Q: The target is single-stranded DNA-binding protein from Porphyromonas: MGKTYNKIILIGYVGSDPEIKYYDFTSLRAHFSLATNERGYINKENEKVDPQTDWHSISAFGANAKFVESYVKTGQLLLVEGKLRYKSTPNHKGEISKTPMIVASSIEILGDKSASSQPEKDKEPEETQEPIPWDKMIETLESDVNDLPF
The starting minibinder is: GPEEMEKLEALFREYLPKLKAAPPGERKALAARYMNELMELLFLMEDSPEADAMFLEMNRAFREVVKQQ

In silico complex, binder last:
Amino acid sequence: MGKTYNKIILIGYVGSDPEIKYYDFTSLRAHFSLATNERGYINKENEKVDPQTDWHSISAFGANAKFVESYVKTGQLLLVEGKLRYKSTPNHKGEISKTPMIVASSIEILGDKSASSQPEKDKEPEETQEPIPWDKMIETLESDVNDLPF
Amino acid sequence: GPEEMEKLEALFREYLPKLKAAPPGERKALAARYMNELMELLFLMEDSPEADAMFLEMNRAFREVVKQQ
Repeated sequence: MGKTYNKIILIGYVGSDPEIKYYDFTSLRAHFSLATNERGYINKENEKVDPQTDWHSISAFGANAKFVESYVKTGQLLLVEGKLRYKSTPNHKGEISKTPMIVASSIEILGDKSASSQPEKDKEPEETQEPIPWDKMIETLESDVNDLPF
Repeated sequence: GPEEMEKLEALFREYLPKLKAAPPGERKALAARYMNELMELLFLMEDSPEADAMFLEMNRAFREVVKQQ
């Protein structure tokens, strides 16, 4: 029988402090948004395509929820691995619809403890630019994504 | 939805006997795994007080088994 595959890998910035729901003394879940950015480019018609931000809904349970509760804050850069799932929610008409969610299997705060003592890059940092170390993280992930169709 | 509620109930009916059959020293870890699976399913359902109450009753039942030696 054919086996299916459901895997999501994101590197992005936390959009707001996580929402925590407690069910009993030992059970909790966490939810937060994660932003990923695509840079602008010039297309084949010589037209500018503006930068784009996508927002992803991340949910965590068990040990991952405890990690989120304890350590995850707005503005942190995370590596999130998980599965794409769909949550039943009412829409504005009261009908039930399916909203995409990422159920995290692994969450890692990106940032090097040794790099926190090496904040100076001699390269030209912009004061208003948000530092995005995505090129370094792409190197880490390139073997996993090199056969994607796009 | 009703299908997801039935799945939640069916998983509980499967898991409780398995928890009772497990060696006492393994029950806490096994219960935690089962509860995490049930919580994820509950999360994917439309929010409802009925589903939340059912989940809490399942949690209570698992804790009772873990307490027994």

A: All structures and binding effects here are inferred by computation, not observed.

Q: Suppose the binder takes p.Leu44Arg and p.Glu46Gln. Would that be a predicted upgrade?

A: No, a downgrade. Leu44, ending binder helix 2, lies against target Arg85 and Lys87, while loop residue Glu46 touches target Ser88 and Ile96. The variant has no reliable placement. An arginine beside those positive side chains may be repelled, though either substitution could be responsible.

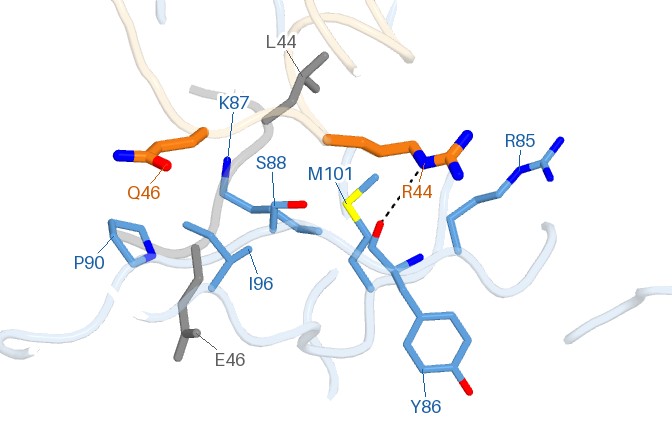
The p.Leu44Arg and p.Glu46Gln sites near target Arg85, Lys87 and Ser88, with old side chains gray, new ones orange and target residues blue. These views use one predicted model apiece and draw its polar contacts as dashes; the text goes by what most predictions agree on, which may be fewer bonds.

Q: What's the predicted binding outcome of p.Glu40Arg with p.Leu56Gln?

A: A large reduction. Binder Glu40, in helix 2, rests on target Phe61 and Val103 and forms a salt bridge with Arg85; Leu56, in helix 3, meets target Asp24. No dependable binding arrangement emerges, plausibly because reversing the charge turns attraction into repulsion.

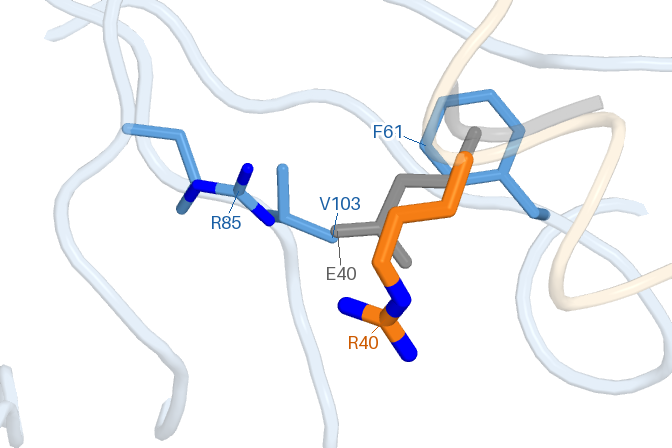
The p.Glu40Arg site, overlaid on the earlier pose, with target Phe61, Arg85 and Val103.

Q: Is p.Glu40Leu with p.Leu44Met an expected upgrade?

A: No, a downgrade, with an uncertain pose. Both new side chains are hydrophobic and could in principle pack here, but leucine cannot replace the binder's salt bridge to target Arg85. The starting sequence remains the working design.

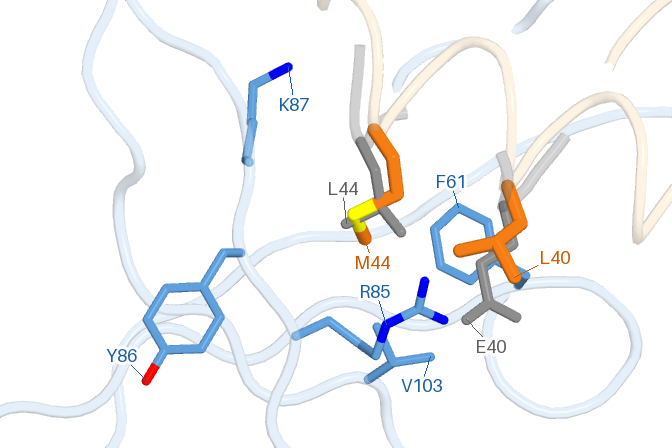
The p.Glu40Leu and p.Leu44Met sites, overlaid on the earlier pose, with target Phe61, Arg85 and Lys87.

Q: True or false: a variant with p.Phe12Tyr, p.Met45Leu and p.Asn59Lys is predicted to outperform the working design.

A: True, it outperforms it, and all three carry forward. In binder helix 3, Asn59 only grazes target Ser27, whereas the longer, positive Lys59 pairs with Asp24, hydrogen-bonds to Thr26 and Ser27, and leans on Phe150. Binder position 12 makes no lasting contact, and Leu45 loses a hydrogen bond to the target's Lys87. The pose shifts, bringing binder Lys28 and Ala32 against the target's tail. Lys59 looks the likeliest contributor, but is not isolated.

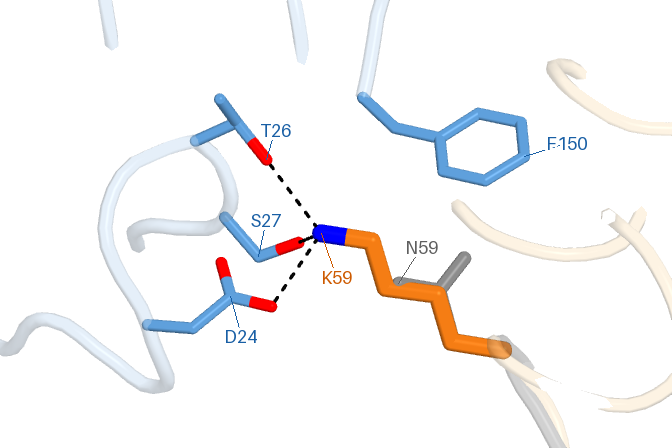
The p.Asn59Lys site, with the old binder overlaid on the new pose, beside target Asp24, Thr26, Ser27 and Phe150.

Q: Suppose someone swaps in p.Leu44Trp, p.Leu45His and p.Asp47Phe. Would modelled binding improve?

A: No, it falls sharply, and the pose becomes doubtful. In the working design, loop residue Asp47 forms salt bridges with target Lys21, Arg29 and Lys87, which phenylalanine cannot do. Tryptophan may also fit poorly where binder Leu44 meets target Arg85, Lys87 and Met101. Binder Leu45 has little contact to lose.

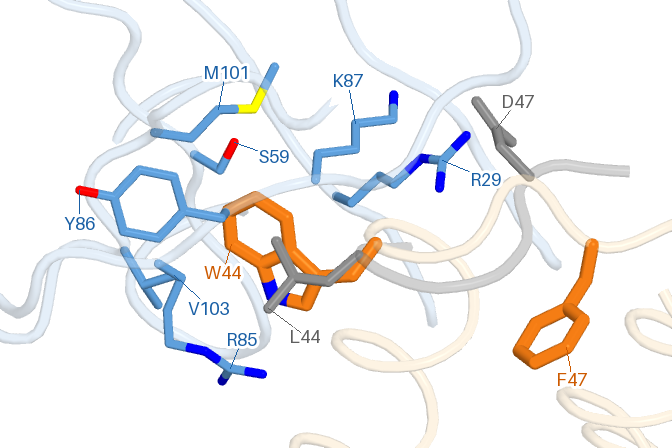
The p.Leu44Trp and p.Asp47Phe sites with target Arg29, Arg85, Lys87 and Met101.

Q: What's the computed outcome of p.Glu40Tyr with p.Lys59Phe?

A: A large reduction, with no trustworthy pose. In the working design, Glu40 pairs with target Lys83 and Arg85, and Lys59 with target Asp24. Aromatic rings offer packing surface but no charge, so both sites presumably lose their electrostatic match.

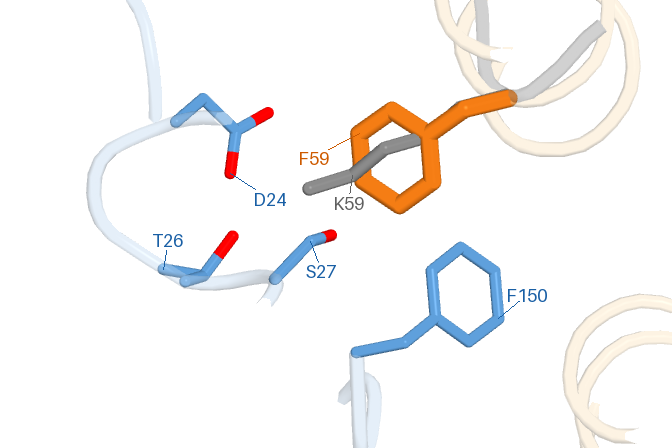
The p.Lys59Phe site, overlaid on the earlier pose, with target Asp24, Thr26, Ser27 and Phe150.

Q: Is the combination of p.Leu44Tyr, p.Asp47Leu and p.Lys67His a predicted upgrade?

A: No, a steep downgrade, without a settled pose. Binder Lys67, in helix 3, has no regular partner, so suspicion falls on the others: a ring replaces Leu44, and a hydrophobic side chain replaces the aspartate facing the target's positive cluster.

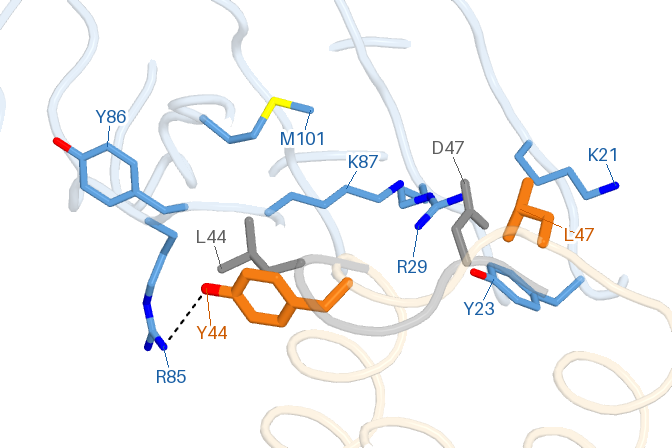
The p.Leu44Tyr and p.Asp47Leu sites with target Lys21, Arg29, Arg85 and Lys87.

Q: True or false: p.Leu44Phe with p.Phe55Ile would beat the working design in predicted binding.

A: False, it falls far short and cannot be placed reliably. Binder Phe55, in helix 3, lies against target Tyr23 and Ser27, which the shorter isoleucine may not reach. Every replacement of binder Leu44 so far accompanies a loss, suggesting that leucine's shape suits the site, though none comes alone.

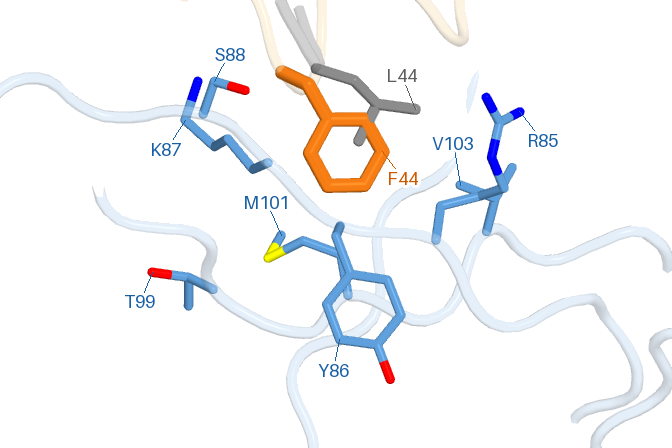
The p.Leu44Phe site, overlaid on the earlier pose, with target Arg85, Lys87 and Met101.

Q: Suppose the next step brings p.Asp47Tyr and p.Lys67Asn. Would that be an expected upgrade?

A: No, a large downgrade. Binder Tyr47 merely brushes target Lys21, and the aspartate's salt bridges are gone. Binder Asn67 gains only a faint touch on target Asn146, while contacts with target Leu148 and Phe150 drop away. Since Lys67 has no stable contact to give up, the missing negative charge is the likelier cause.

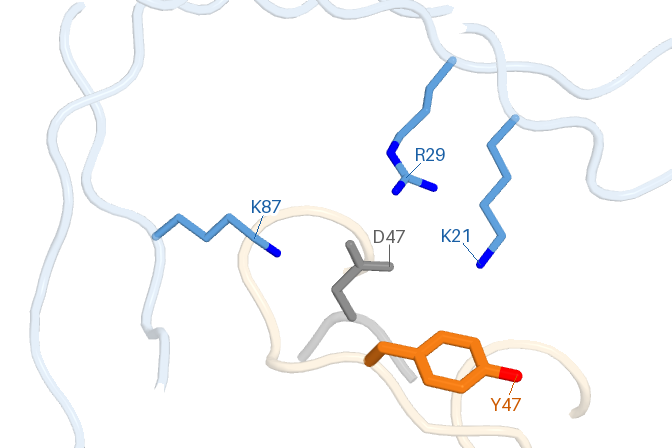
The p.Asp47Tyr site with target Lys21, Arg29 and Lys87.

Q: What's the modelled binding outcome of p.Phe43Gln with p.Lys59Met?

A: A large reduction, leaving the pose unresolved. Phe43, in binder helix 2, sits among target Arg29, Phe61, Lys87 and Met101, a partly hydrophobic surface that polar glutamine probably suits poorly. Methionine has roughly lysine's reach but lacks the charged tip that engages target Asp24.

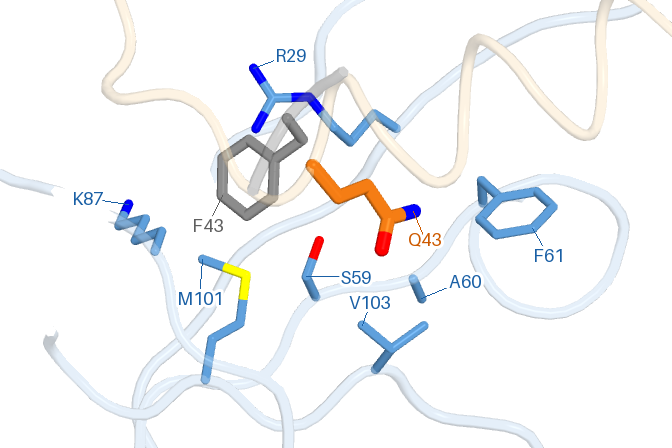
The p.Phe43Gln site with target Arg29, Phe61, Lys87 and Met101.

Q: Are p.Asn36Lys, p.Phe55Met and p.Lys59Arg together a computed upgrade?

A: No, a downgrade. Binder Arg59 keeps lysine's partners and adds a hydrogen bond to the backbone of target Phe150. Binder Met55 holds target Tyr23 but loses Ser27, and position 36 in helix 2 stays marginal. Elsewhere, binder Glu40 loses its salt bridges and Asp47 parts from target Lys87. Those losses may outweigh the gain, so arginine itself need not be at fault.

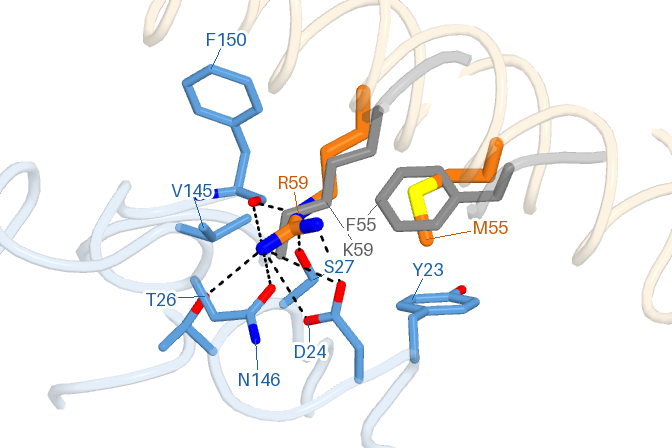
The p.Lys59Arg and p.Phe55Met sites with target Tyr23, Asp24, Ser27 and Phe150.

Q: True or false: p.Ala32Lys with p.Leu45Met is predicted to outperform the working design.

A: False, the two roughly tie, and neither substitution is kept. Position 32 in binder helix 2 trades target Pro149 for Phe150. The restored binder Met45 has no persistent contact, and Leu44 loses target Met101. Both substituted positions appear fairly tolerant.

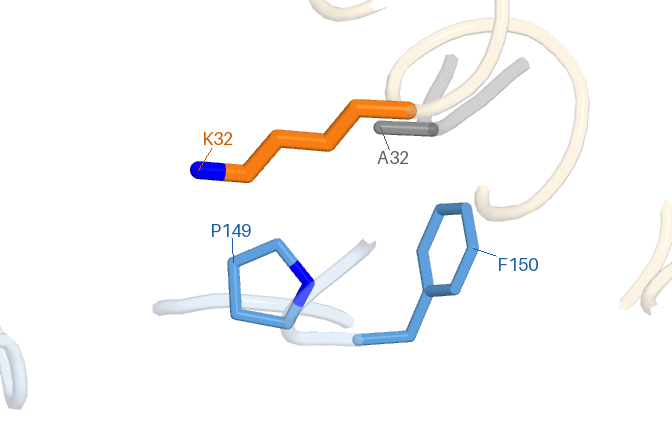
The p.Ala32Lys site with target Pro149 and Phe150.

Q: Suppose the binder takes p.Glu40Lys, p.Phe55Leu and p.Lys67Glu. Would predicted binding benefit?

A: No, it drops heavily, with no convincing pose. Binder Lys40 would put a positive charge beside target Lys83 and Arg85, a likely source of repulsion. The smaller binder Leu55 may also cover target Tyr23 less well, while position 67 has no steady contact to lose.

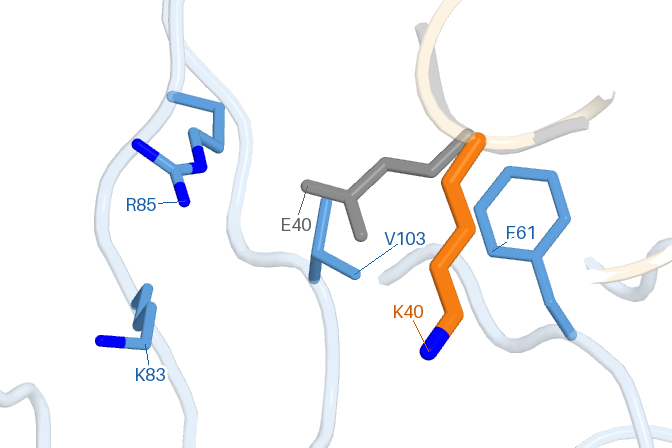
The p.Glu40Lys site with target Phe61, Lys83, Arg85 and Val103.

Q: What's the expected outcome of p.Met39Arg, p.Glu40Arg and p.Phe55Ala?

A: A large reduction, and the placement is unreliable. Met39, in binder helix 2, nestles against target Tyr23, Leu28 and Phe61, an awkward setting for a charge. The step also reverses the charge at binder position 40 and removes the ring at 55, so several causes are plausible.

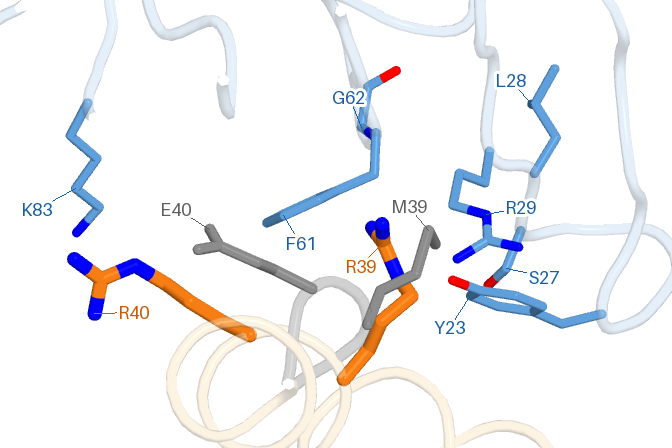
The p.Met39Arg and p.Glu40Arg sites with target Tyr23, Leu28, Phe61 and Lys83.

Q: Is p.Ala32Glu with p.Phe43Ile a predicted upgrade?

A: Yes, an upgrade, and both join the working design. Binder Glu32 stays against target Pro149. Binder Ile43 keeps target Arg29 and Phe61, exchanging Lys87 and Met101 for Val103; unlike glutamine, it preserves a hydrophobic surface. Binder Asn36, Glu46 and Phe62 gain target Phe61, Pro90 and Phe150, respectively, while Phe55 loses its contacts and Asp47 its link to target Lys87. These mixed changes do not clearly explain the gain.

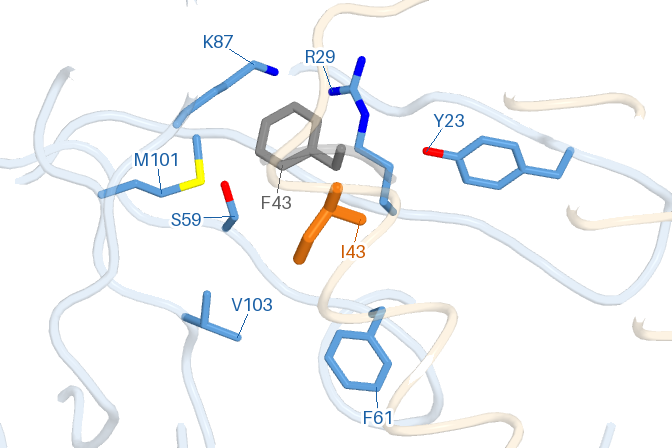
The p.Phe43Ile site with target Arg29, Phe61, Met101 and Val103.

Q: True or false: p.Ala31Met, p.Leu42Trp and p.Lys59Phe would improve on the working design's computed binding.

A: False, the variant underperforms badly and has no clear pose. In binder helix 2, Ala31 touches target Phe150 and Leu42 touches target Tyr23, so larger side chains may crowd both. Phenylalanine at binder position 59 again cannot supply the salt bridge to target Asp24.

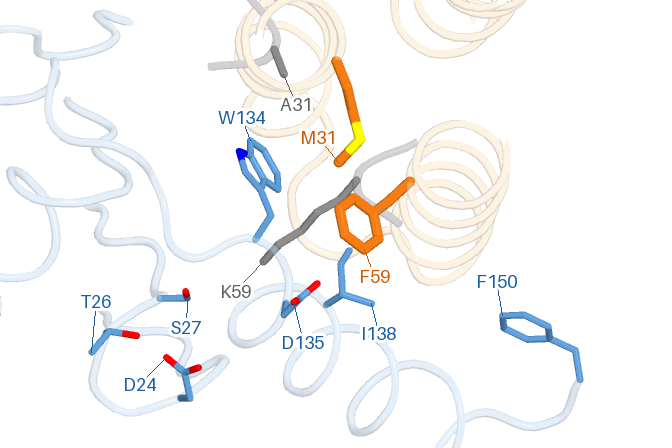
The p.Lys59Phe and p.Ala31Met sites with target Asp24, Thr26, Ser27 and Phe150.

Q: Suppose someone swaps in p.Pro17Gly and p.Arg63Leu. Would that be a predicted upgrade?

A: Yes, an upgrade, and both are kept. Arg63, in binder helix 3, hydrogen-bonds to the backbone of target Asp144 and Phe150 and also touches Leu148. Leu63 instead rests on target Val145 and Phe150, a natural hydrophobic match, while binder Lys28 picks up a hydrogen bond to Asp144's backbone. Position 17 in binder helix 1 has no steady contact either way, though glycine could act indirectly through the fold.

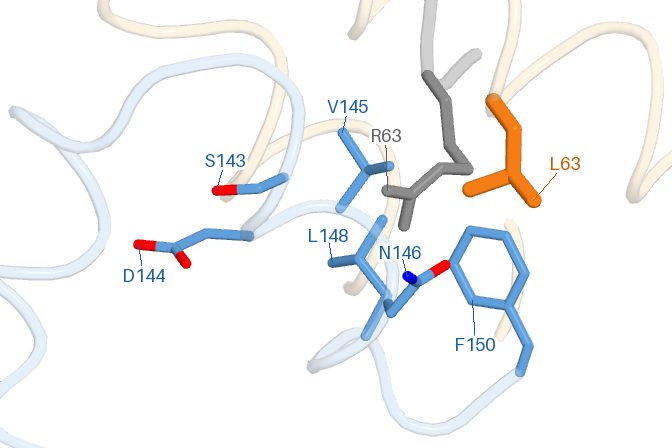
The p.Arg63Leu site with target Asp144, Val145, Leu148 and Phe150.

Q: Which design comes out best overall?

A: This one, predicted to bind far better than the start, with a confidently modelled interface: GPEEMEKLEALYREYLGKLKAAPPGERKALAERYMNELMELLILLEDSPEADAMFLEMKRAFLEVVKQQ

It carries p.Phe12Tyr, p.Pro17Gly, p.Ala32Glu, p.Phe43Ile, p.Met45Leu, p.Asn59Lys and p.Arg63Leu.

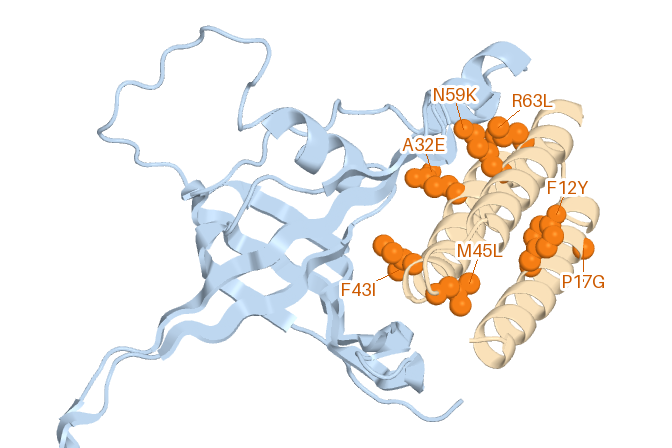
The final complex, target pale blue and binder pale orange, with side chains that differ from the start as orange spheres.

Q: What does this target want from a binder?

A: The predictions favor matched charges around a hydrophobic center. Acidic binder residues face the target's positive strands: in the final model, Glu40 pairs with Lys83, Asp47 with Arg29, and Asp52 with Lys21. Binder position 59 suits a long, positive side chain, with lysine engaging target Asp24, Thr26 and Ser27.

For packing, they favor binder Met39 and Ile43 on target Phe61, Leu44 against target Arg85 and Met101, and Phe55 and Leu56 by target Tyr23. Binder Met35, Phe62, Leu63 and Val66 cover the hydrophobic patch that Val145 and Phe150 form in the target's tail.

The predictions disfavor removing the charge at binder positions 40, 47 or 59, reversing it at 40, putting rings or arginine at 44, shrinking Phe55, and placing polar side chains at 39 or 43. Because every step combines substitutions, each of these preferences is inferred from patterns across variants.